Changes to a nanobody designed against a bacterial DUF4031 domain-containing protein

The target was a DUF4031 domain-containing protein from bacteria.

Target sequence: MSVYVDEPFMESRGKRWAHLTADSAEELHAFAELLGLLRQSFQTTPGKPWKDHYDVTESTRERAIGMGAIPESSKGGVERRSKARRQARERP

Starting nanobody, numbered sequentially rather than by an antibody scheme: QVQLVESGGALVQPGGSLRLSCAASGFTASSYTSRWYRQAPGKEREWVAGMTRSGSYKSYEDSVKGRFTISRDDARNTVYLQMNSLKPEDTAVYYCNVVNGDEYWGQGTQVTVSS

Predicted starting complex, target first:
């Protein structure tokens, strides 16, 4: 069970942003809590658990890596989440 | 008044052990994520250990894994860092930190590991 951060994908308010994701919701929320993120910042779409994430600034991304999050390329992250999407649809 | 007070920092020999304490007052420590940071001379403050509010999930910086343990005593409203097998590179000021929206820091306690 692992936690991931992708490459920064967007610049907003003078900061670069990335996604914090995990293999499970439990691990995602625990790791986000250790980073100091508020649960209200959690991004979720009903019926699409593979989209679950927190948005993190580049500085928070670096702290996450220092805490053991696995950095992933944008392509690798998309590929992992696409696999999770297919698996979720195969298990109603 | 909200306050975090660290104690337990000392001069110890390599291989020794220390337990740092972080006494919380003015709030309930178990309502916050607990974290320890450290800052060595000439270096940036770095995260060392963290524990969720429930205490069910703990994480450690790689160089301290297996040697340091974060814990909390809810009856004493106190967070701990047990440090074993200390090395000279563990020399730093250690800071207690709690966060849950609001964030609080202690004043720091000096740990020196030297022959």
């Amino acid at each position: 069970m692992s936690v991931y951060v992708d490459e920064p994908f967007m610049e907003s308010r003078g900061k670069r942003w990335a996604h914090l994701t995990a293999d499970s919701a439990e691990e995602l929320h625990a790791f986000a809590e250790l980073l100091g993120l508020l649960r209200q910042s959690f991004q979720t779409t009903p019926g699409k658990p593979w989209k679950d994430h927190y948005d993190v600034t580049e500085s928070t991304r670096e702290r996450a890596i220092g805490m053991g999050a696995i950095p992933e390329s944008s392509k690798g992250g998309v590929e992992r989440r696409s696999k999770a999407r297919r698996q979720a649809r195969e298990r109603p | 008044q909200v306050q975090l007070v660290e104690s337990g920092g000392a001069l110890v020999q390599p291989g020794g052990s220390l337990r740092l304490s972080c006494a919380a007052s003015g709030f309930t420590a178990s309502s916050y994520t607990s974290r320890w940071y450290r800052q060595a001379p000439g270096k940036e403050r770095e995260w060392v250990a963290g524990m969720t509010r429930s205490g069910s999930y703990k994480s450690y910086e790689d160089s301290v894994k297996g040697r340091f343990t974060i814990s909390r005593d809810d009856a004493r409203n106190t967070v701990y860092l047990q440090m074993n097998s200390l090395k000279p590179e563990d020399t730093a000021v250690y800071y207690c930190n709690v966060v849950n929206g609001d964030e609080y820091w202690g004043q720091g306690t000096q740990v020196t590991v030297s022959s």

All structures and binding outcomes here were predicted by computer, and none was measured.

1. The predicted effect of T33A on binding was an increase. In CDR1, the binder's Thr33 had hydrogen-bonded to both the side chain and backbone of target Glu33, and rested against Glu33 and Leu34. Alanine kept only the packing against Glu33, and binder Arg35 also lost its hydrogen bond to the backbone of target Leu35. Lost contacts did not explain a gain, though a smaller side chain may have let the surfaces settle together more comfortably. This variant became the baseline.

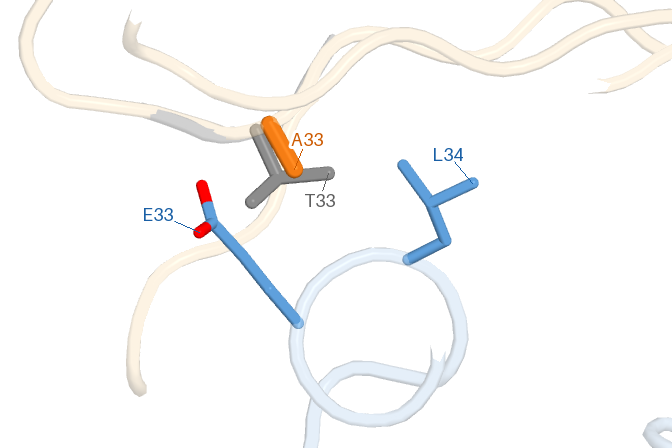
T33A beside target Glu33 and Leu34, with the old side chain in gray, the new one in orange and target residues in blue. Throughout, dashed lines are the polar contacts of just the one model drawn; the text follows the consensus of the predictions, so the two can differ.

2. Two changes were made, R35V in CDR1 and M51W in CDR2, and the outcome was a steep decline in predicted binding. Binder Arg35 had hydrogen-bonded to the backbone of target Leu34, a residue that valine only grazed. Tryptophan, like the methionine before it, hardly reached Leu34. Removing a positive charge from near target Arg63 evidently did not make up for the lost bond, the added bulk, or both.

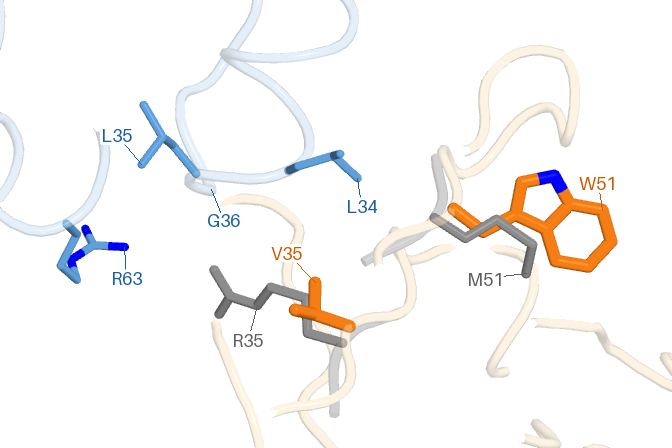
R35V and M51W with target Leu34, Leu35, Gly36 and Arg63.

3. In the model, A33V with G50W left the nanobody binding far less tightly. Binder Ala33 had sat against target Glu33, and Gly50 in CDR2 had just brushed target Leu34. The variant could not be placed reliably, so its contacts were unknown. Both changes enlarged small residues close to the target helix, making crowding a plausible cause.

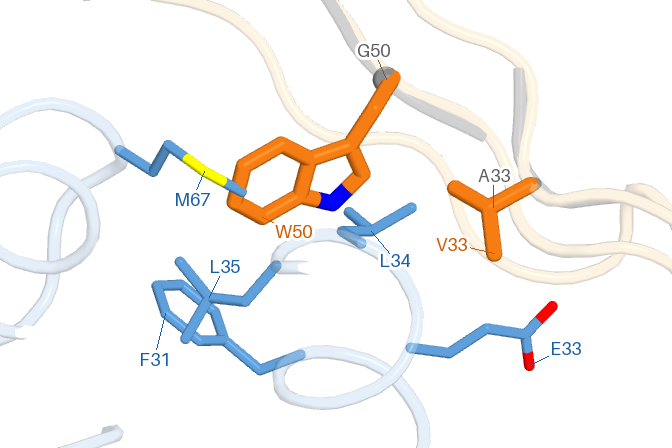
A33V and G50W laid onto the baseline pose, with target Phe31, Glu33, Leu34, Leu35 and Met67.

4. A33H, applied to the baseline, yielded a much looser predicted binder. Where alanine had packed against target Glu33, histidine gave no trustworthy arrangement of the complex. This single change tied the loss to binder position 33, and the simplest inference was that an imidazole ring needed more room than the site offered.

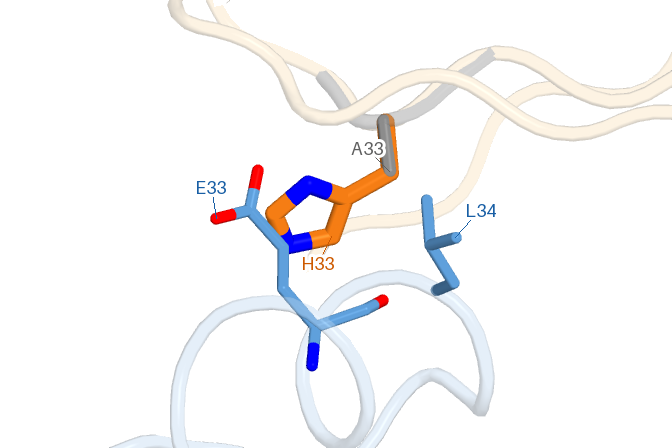
A33H laid onto the baseline pose, with target Glu33 and Leu34.

5. S59T seemed not to matter for predicted binding. Binder Ser59, in CDR2, made only glancing contact with target Leu34 and Met67, and threonine did the same. An extra methyl group apparently reached too little of this hydrophobic surface to count, and the baseline kept serine.

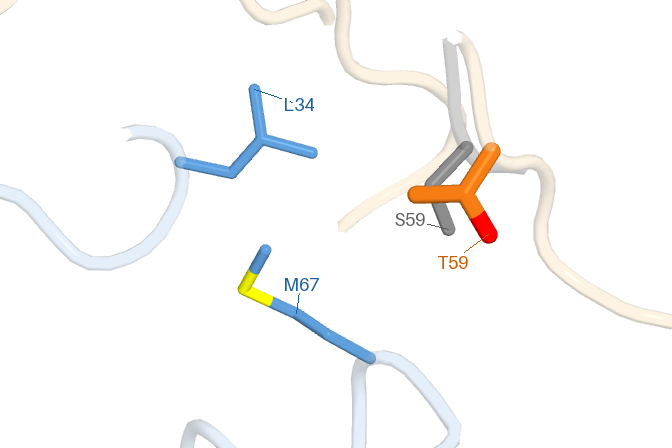
S59T with target Leu34 and Met67.

6. For M51I, the computed change in binding was essentially none. Methionine and isoleucine at this CDR2 position both lay at the very edge of contact with target Leu34. Exchanging one medium-sized hydrophobic residue for another left the interface much as it was, and the change was not kept.

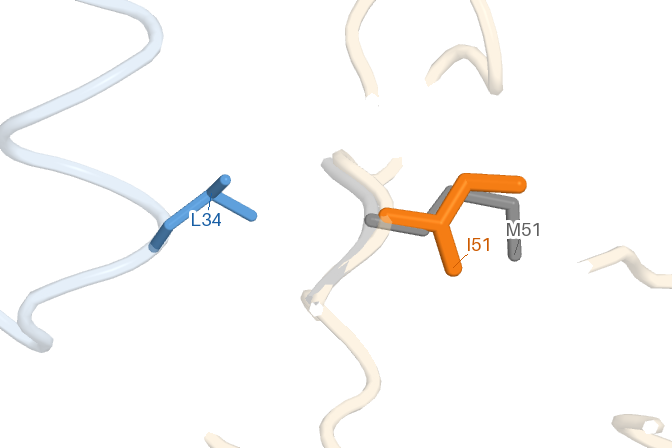
M51I with target Leu34.

7. M51W and S59F were introduced together, and predicted binding fell sharply. Binder Trp51 still only skimmed target Leu34, but Phe59, unlike serine, lay against target Met1, Ala30, Phe31 and Leu34. Binder Tyr57 meanwhile lost its contact with Leu34 and picked up target Glu26. The new ring may have displaced useful packing, or tryptophan may have distorted CDR2. Both variants containing Trp51 fared badly, though neither tested it alone.

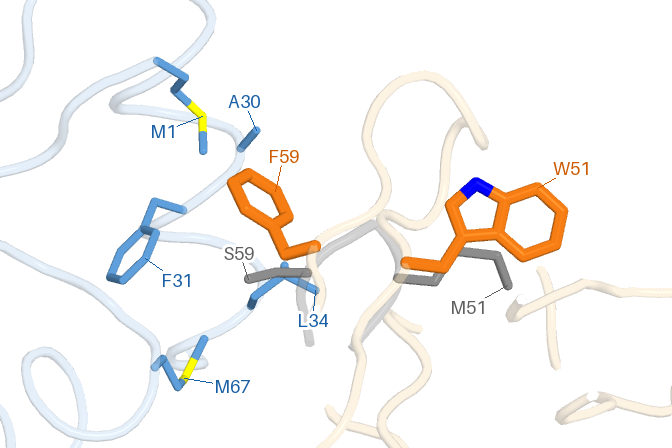
M51W and S59F with target Met1, Ala30, Phe31, Leu34 and Met67.

8. By the prediction, R53T with V99S left the binder holding the target much more weakly. In the baseline, Arg53 of CDR2 packed against target Glu33, formed a salt bridge with it and hydrogen-bonded to it through its own backbone. Val99 of CDR3 rested on target Gly36, in a loop. No dependable pose emerged for the variant. Giving up a charge pair and a nonpolar contact could account for that, but their shares could not be separated.

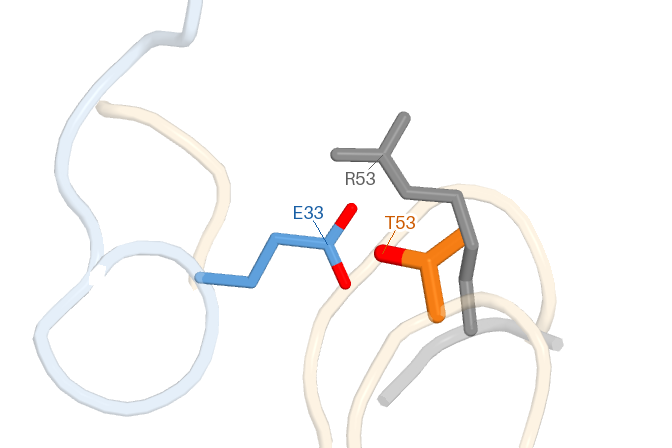
R53T with target Glu33.

9. T52S and G101N together yielded a looser binder in the model. In CDR2, Thr52 had touched target Ala30, Glu33 and Leu34, whereas serine retained only Ala30. In CDR3, Asn101 pressed against target Leu38, which glycine had scarcely reached. Binder Tyr57 also gained contact with target Phe31, and binder Ser59 a hydrogen bond to the backbone of target Met67. These additions brought no net benefit, perhaps because a polar amide was a poor partner for leucine.

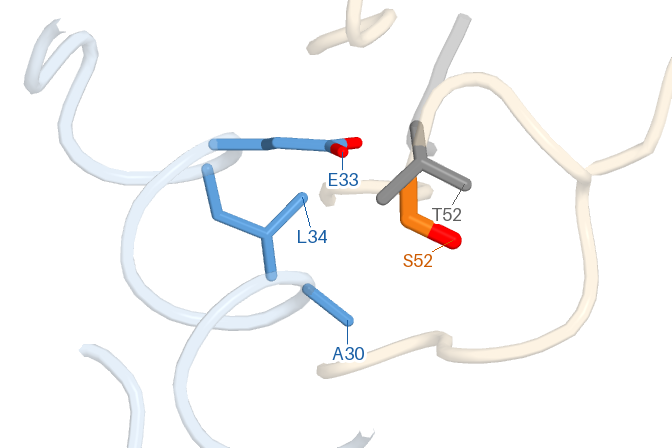
T52S with target Ala30, Glu33 and Leu34.

10. G50F with T52L appeared to hurt predicted binding severely. Binder Gly50 had lain just within reach of target Leu34, and Thr52 had covered target Ala30, Glu33 and Leu34. With both enlarged, the nanobody found no convincing position. As in variant 3, an aromatic ring in place of Gly50 may have collided with the helix, but again a second change prevented a firm assignment.

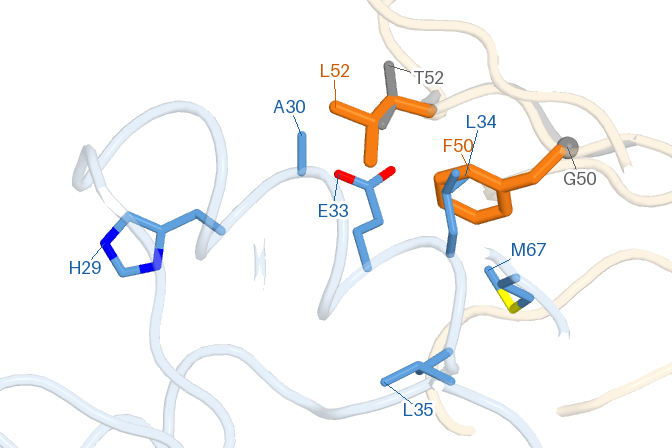
G50F and T52L laid onto the baseline pose, with target His29, Ala30, Glu33, Leu34, Leu35 and Met67.

11. For T52S alone, the predicted difference in binding was negligible. Without threonine's methyl group, binder residue 52 gave up target Glu33 and Leu34 and kept Ala30, so those lost contacts seemed dispensable. This pointed to G101N as the liability in variant 9, at least alongside Ser52. The baseline retained threonine.

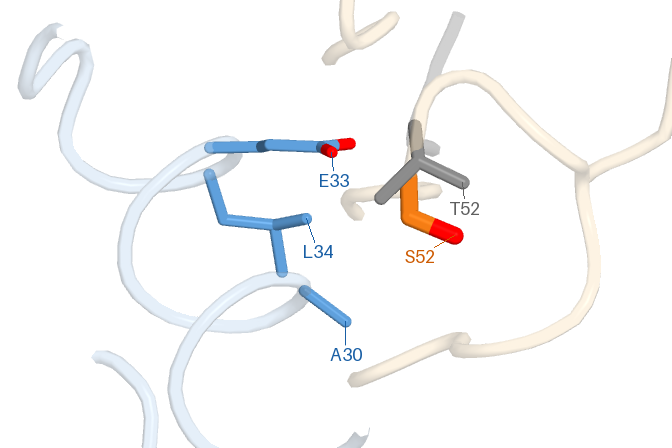
T52S beside target Ala30, Glu33 and Leu34.

12. T52S was combined with N100L, and the result was a large decline in modelled binding. Binder Asn100, in CDR3, had only brushed target Leu38, and the variant's placement was too uncertain to read new contacts from. Since T52S alone had been tolerated, leucine was the likelier cause. So marginal a contact did not explain the loss, although asparagine may have helped shape the loop.

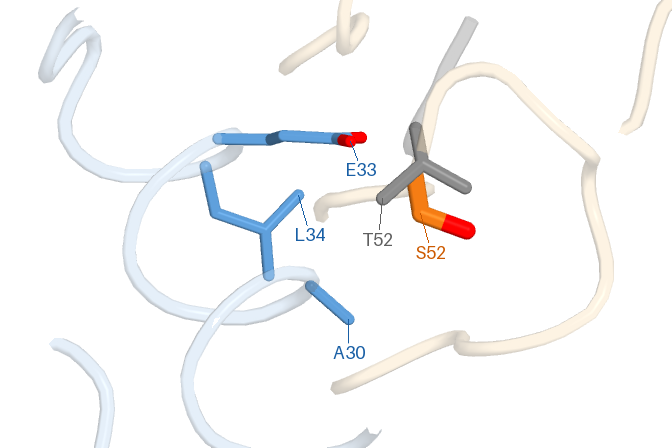
T52S shown against target Ala30, Glu33 and Leu34.

13. R53Y with Y57I was expected to leave the nanobody binding less tightly. Binder Tyr53 preserved the backbone hydrogen bond and packing with target Glu33 but could not form the salt bridge. Further along CDR2, Tyr57 had spanned target Glu27, Ala30 and Leu34, while isoleucine reached only Ala30. Either the missing charge or the reduced coverage of the helix could have been responsible.

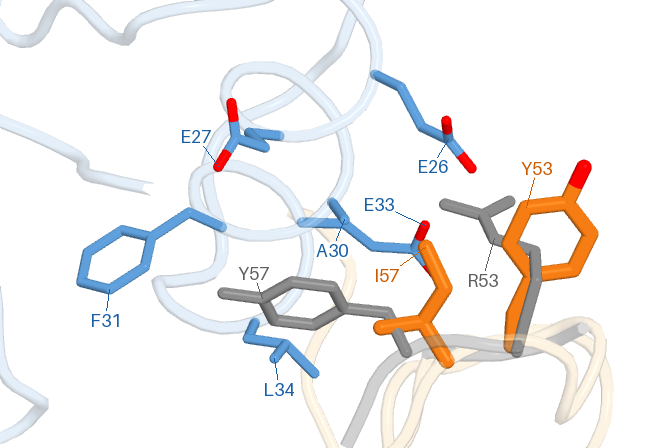
R53Y and Y57I with target Glu26, Glu27, Ala30, Phe31, Glu33 and Leu34.

14. R53D, made on its own, gave a weaker predicted binder. Aspartate kept the backbone hydrogen bond and still lay against target Glu33, but the salt bridge was replaced by two neighbouring negative charges. With the other interactions intact, this was the clearest sign that charge mattered at binder position 53.

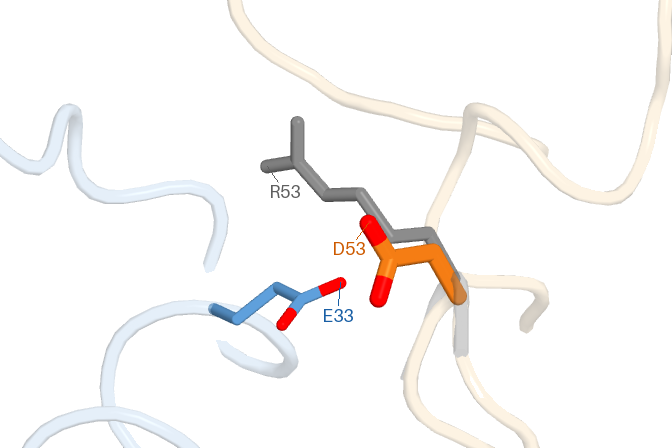
R53D with target Glu33.

15. R53Y with V99H seemed to do great harm to computed binding. The changes removed the binder's positive partner for target Glu33 and put a larger, polar ring where valine had met target Gly36. No reliable complex was obtained. Tyr53 had been compatible with a defined pose in variant 13, which cast suspicion on His99 without isolating it.

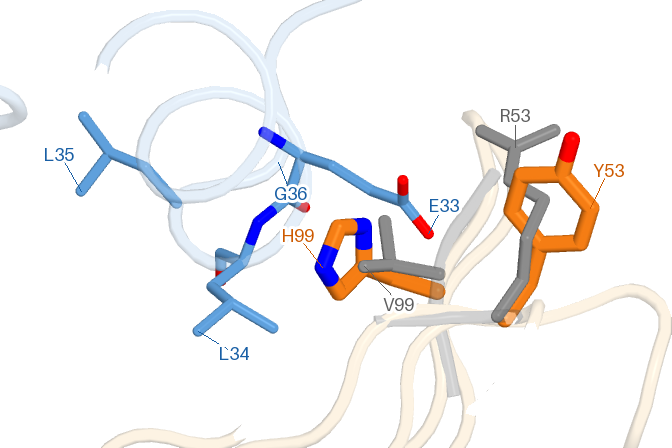
R53Y and V99H with target Glu33, Leu34, Leu35 and Gly36.

16. The modelled effect of A33S on binding was a decrease. Serine at this CDR1 position traded alanine's packing against target Glu33 for a hydrogen bond to it. Threonine had also bonded to Glu33 and had also ranked below alanine. A hydroxyl here may have cost more in lost contact with water than its hydrogen bond repaid.

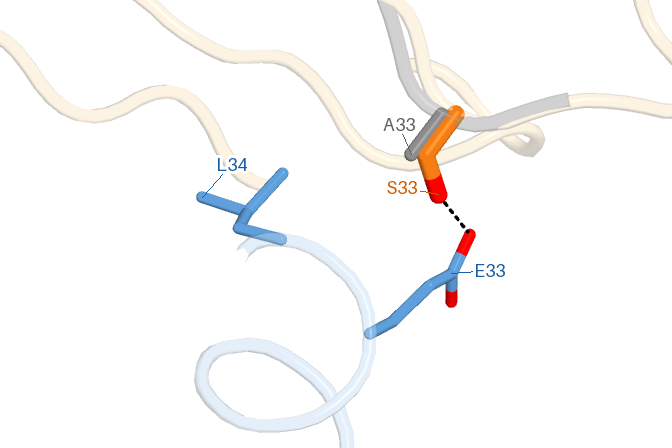
A33S with target Glu33 and Leu34.

17. The change A29L was made in CDR1, and predicted binding stayed about the same. Neither alanine nor leucine at this binder position made any persistent contact with the target, so the added hydrophobic bulk presumably had nothing to engage. It was not carried forward.

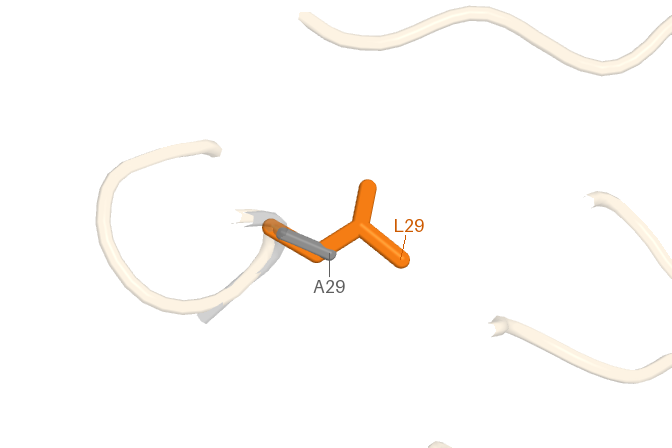
A29L, with no target residue near enough to be drawn.

18. According to the model, T52S with N100D left the target less tightly bound. Binder Ser52 again kept only target Ala30, and Asp100 lost asparagine's faint contact with target Leu38. As in variant 9, binder Tyr57 gained target Phe31 and binder Ser59 bonded to the backbone of target Met67, without a net gain. Given the neutral result for T52S, the loss probably came from replacing Asn100, even with a residue of similar shape.

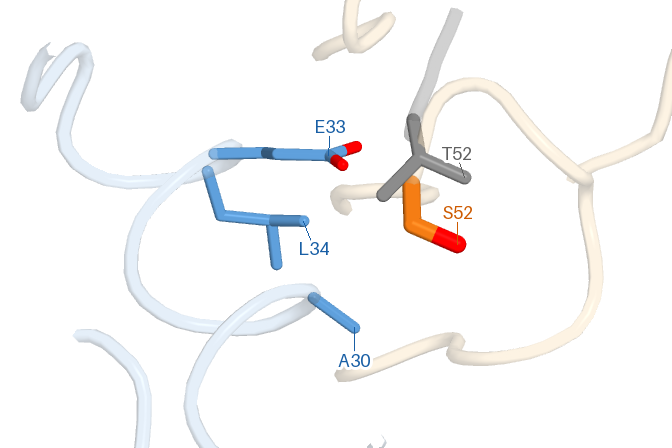
T52S near target Ala30, Glu33 and Leu34.

19. T52I and S59K, applied together, yielded a tighter predicted binder. Binder Ile52 covered target Ala30, Glu33 and Leu34 as threonine had, but with a wholly nonpolar side chain. Lys59 packed against target Phe31, where serine had only grazed Leu34 and Met67, and binder Tyr57 gained a hydrogen bond to target Glu27. A better hydrophobic match along the helix, including lysine's long aliphatic stem, was a reasonable explanation, though neither change was tested alone. Both entered the baseline.

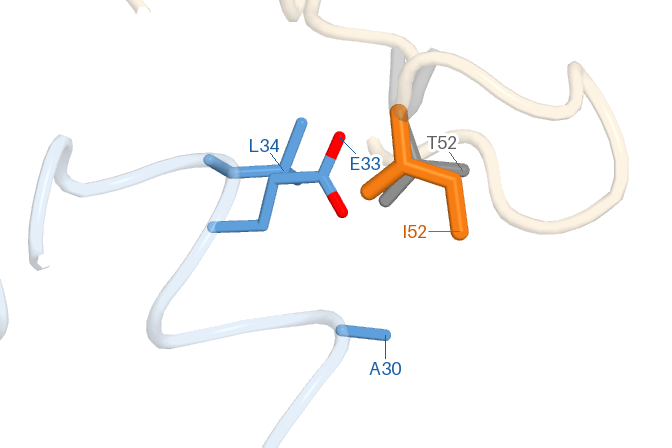
T52I with target Ala30, Glu33 and Leu34.

The best design was variant 19, carrying T33A, T52I and S59K. Its predicted binding was far better than that of the starting nanobody, and its interface was modelled with moderate confidence.

Final sequence: QVQLVESGGALVQPGGSLRLSCAASGFTASSYASRWYRQAPGKEREWVAGMIRSGSYKKYEDSVKGRFTISRDDARNTVYLQMNSLKPEDTAVYYCNVVNGDEYWGQGTQVTVSS

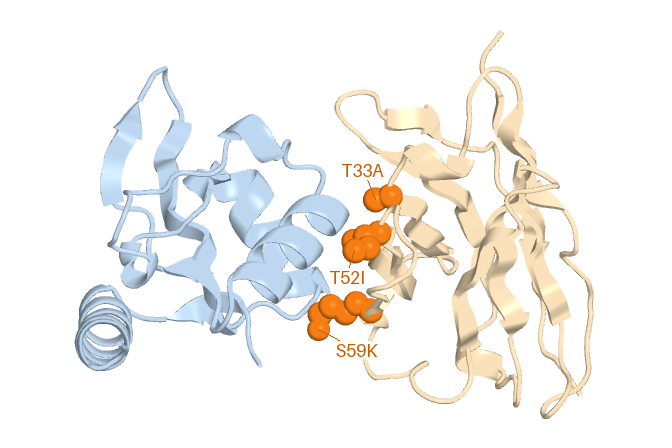
The whole final complex, with the target in pale blue, the binder in pale orange and the side chains changed by T33A, T52I and S59K as orange spheres.

Overall, the predictions favored a binder fitted closely to the target helix running from Glu27 to Leu35. Target Glu33 was best met by a positive side chain, binder Arg53, and a small nonpolar one, binder Ala33. Binder Arg35 hydrogen-bonded to the backbone of target Leu34, while the broad ring of binder Tyr57 covered target Glu27, Ala30 and Leu34. Hydrophobic Ile52 and long Lys59 in the binder were favored as a pair, the latter reaching target Phe31. Binder Trp47, in the framework, and Val99 completed the interface with nonpolar contacts to target Met67 and Gly36, respectively.

In the binder, the predictions argued against a hydroxyl or a bulky ring at position 33 and a negative charge at 53. On the less direct evidence of paired changes, they also argued against aromatic residues at 50, 51 or 59, and against replacing Arg35, Tyr57 or the CDR3 stretch of Val99, Asn100 and Gly101. Extra contacts alone were a poor guide, since several variants gained a hydrogen bond or new packing and were still predicted to bind less well.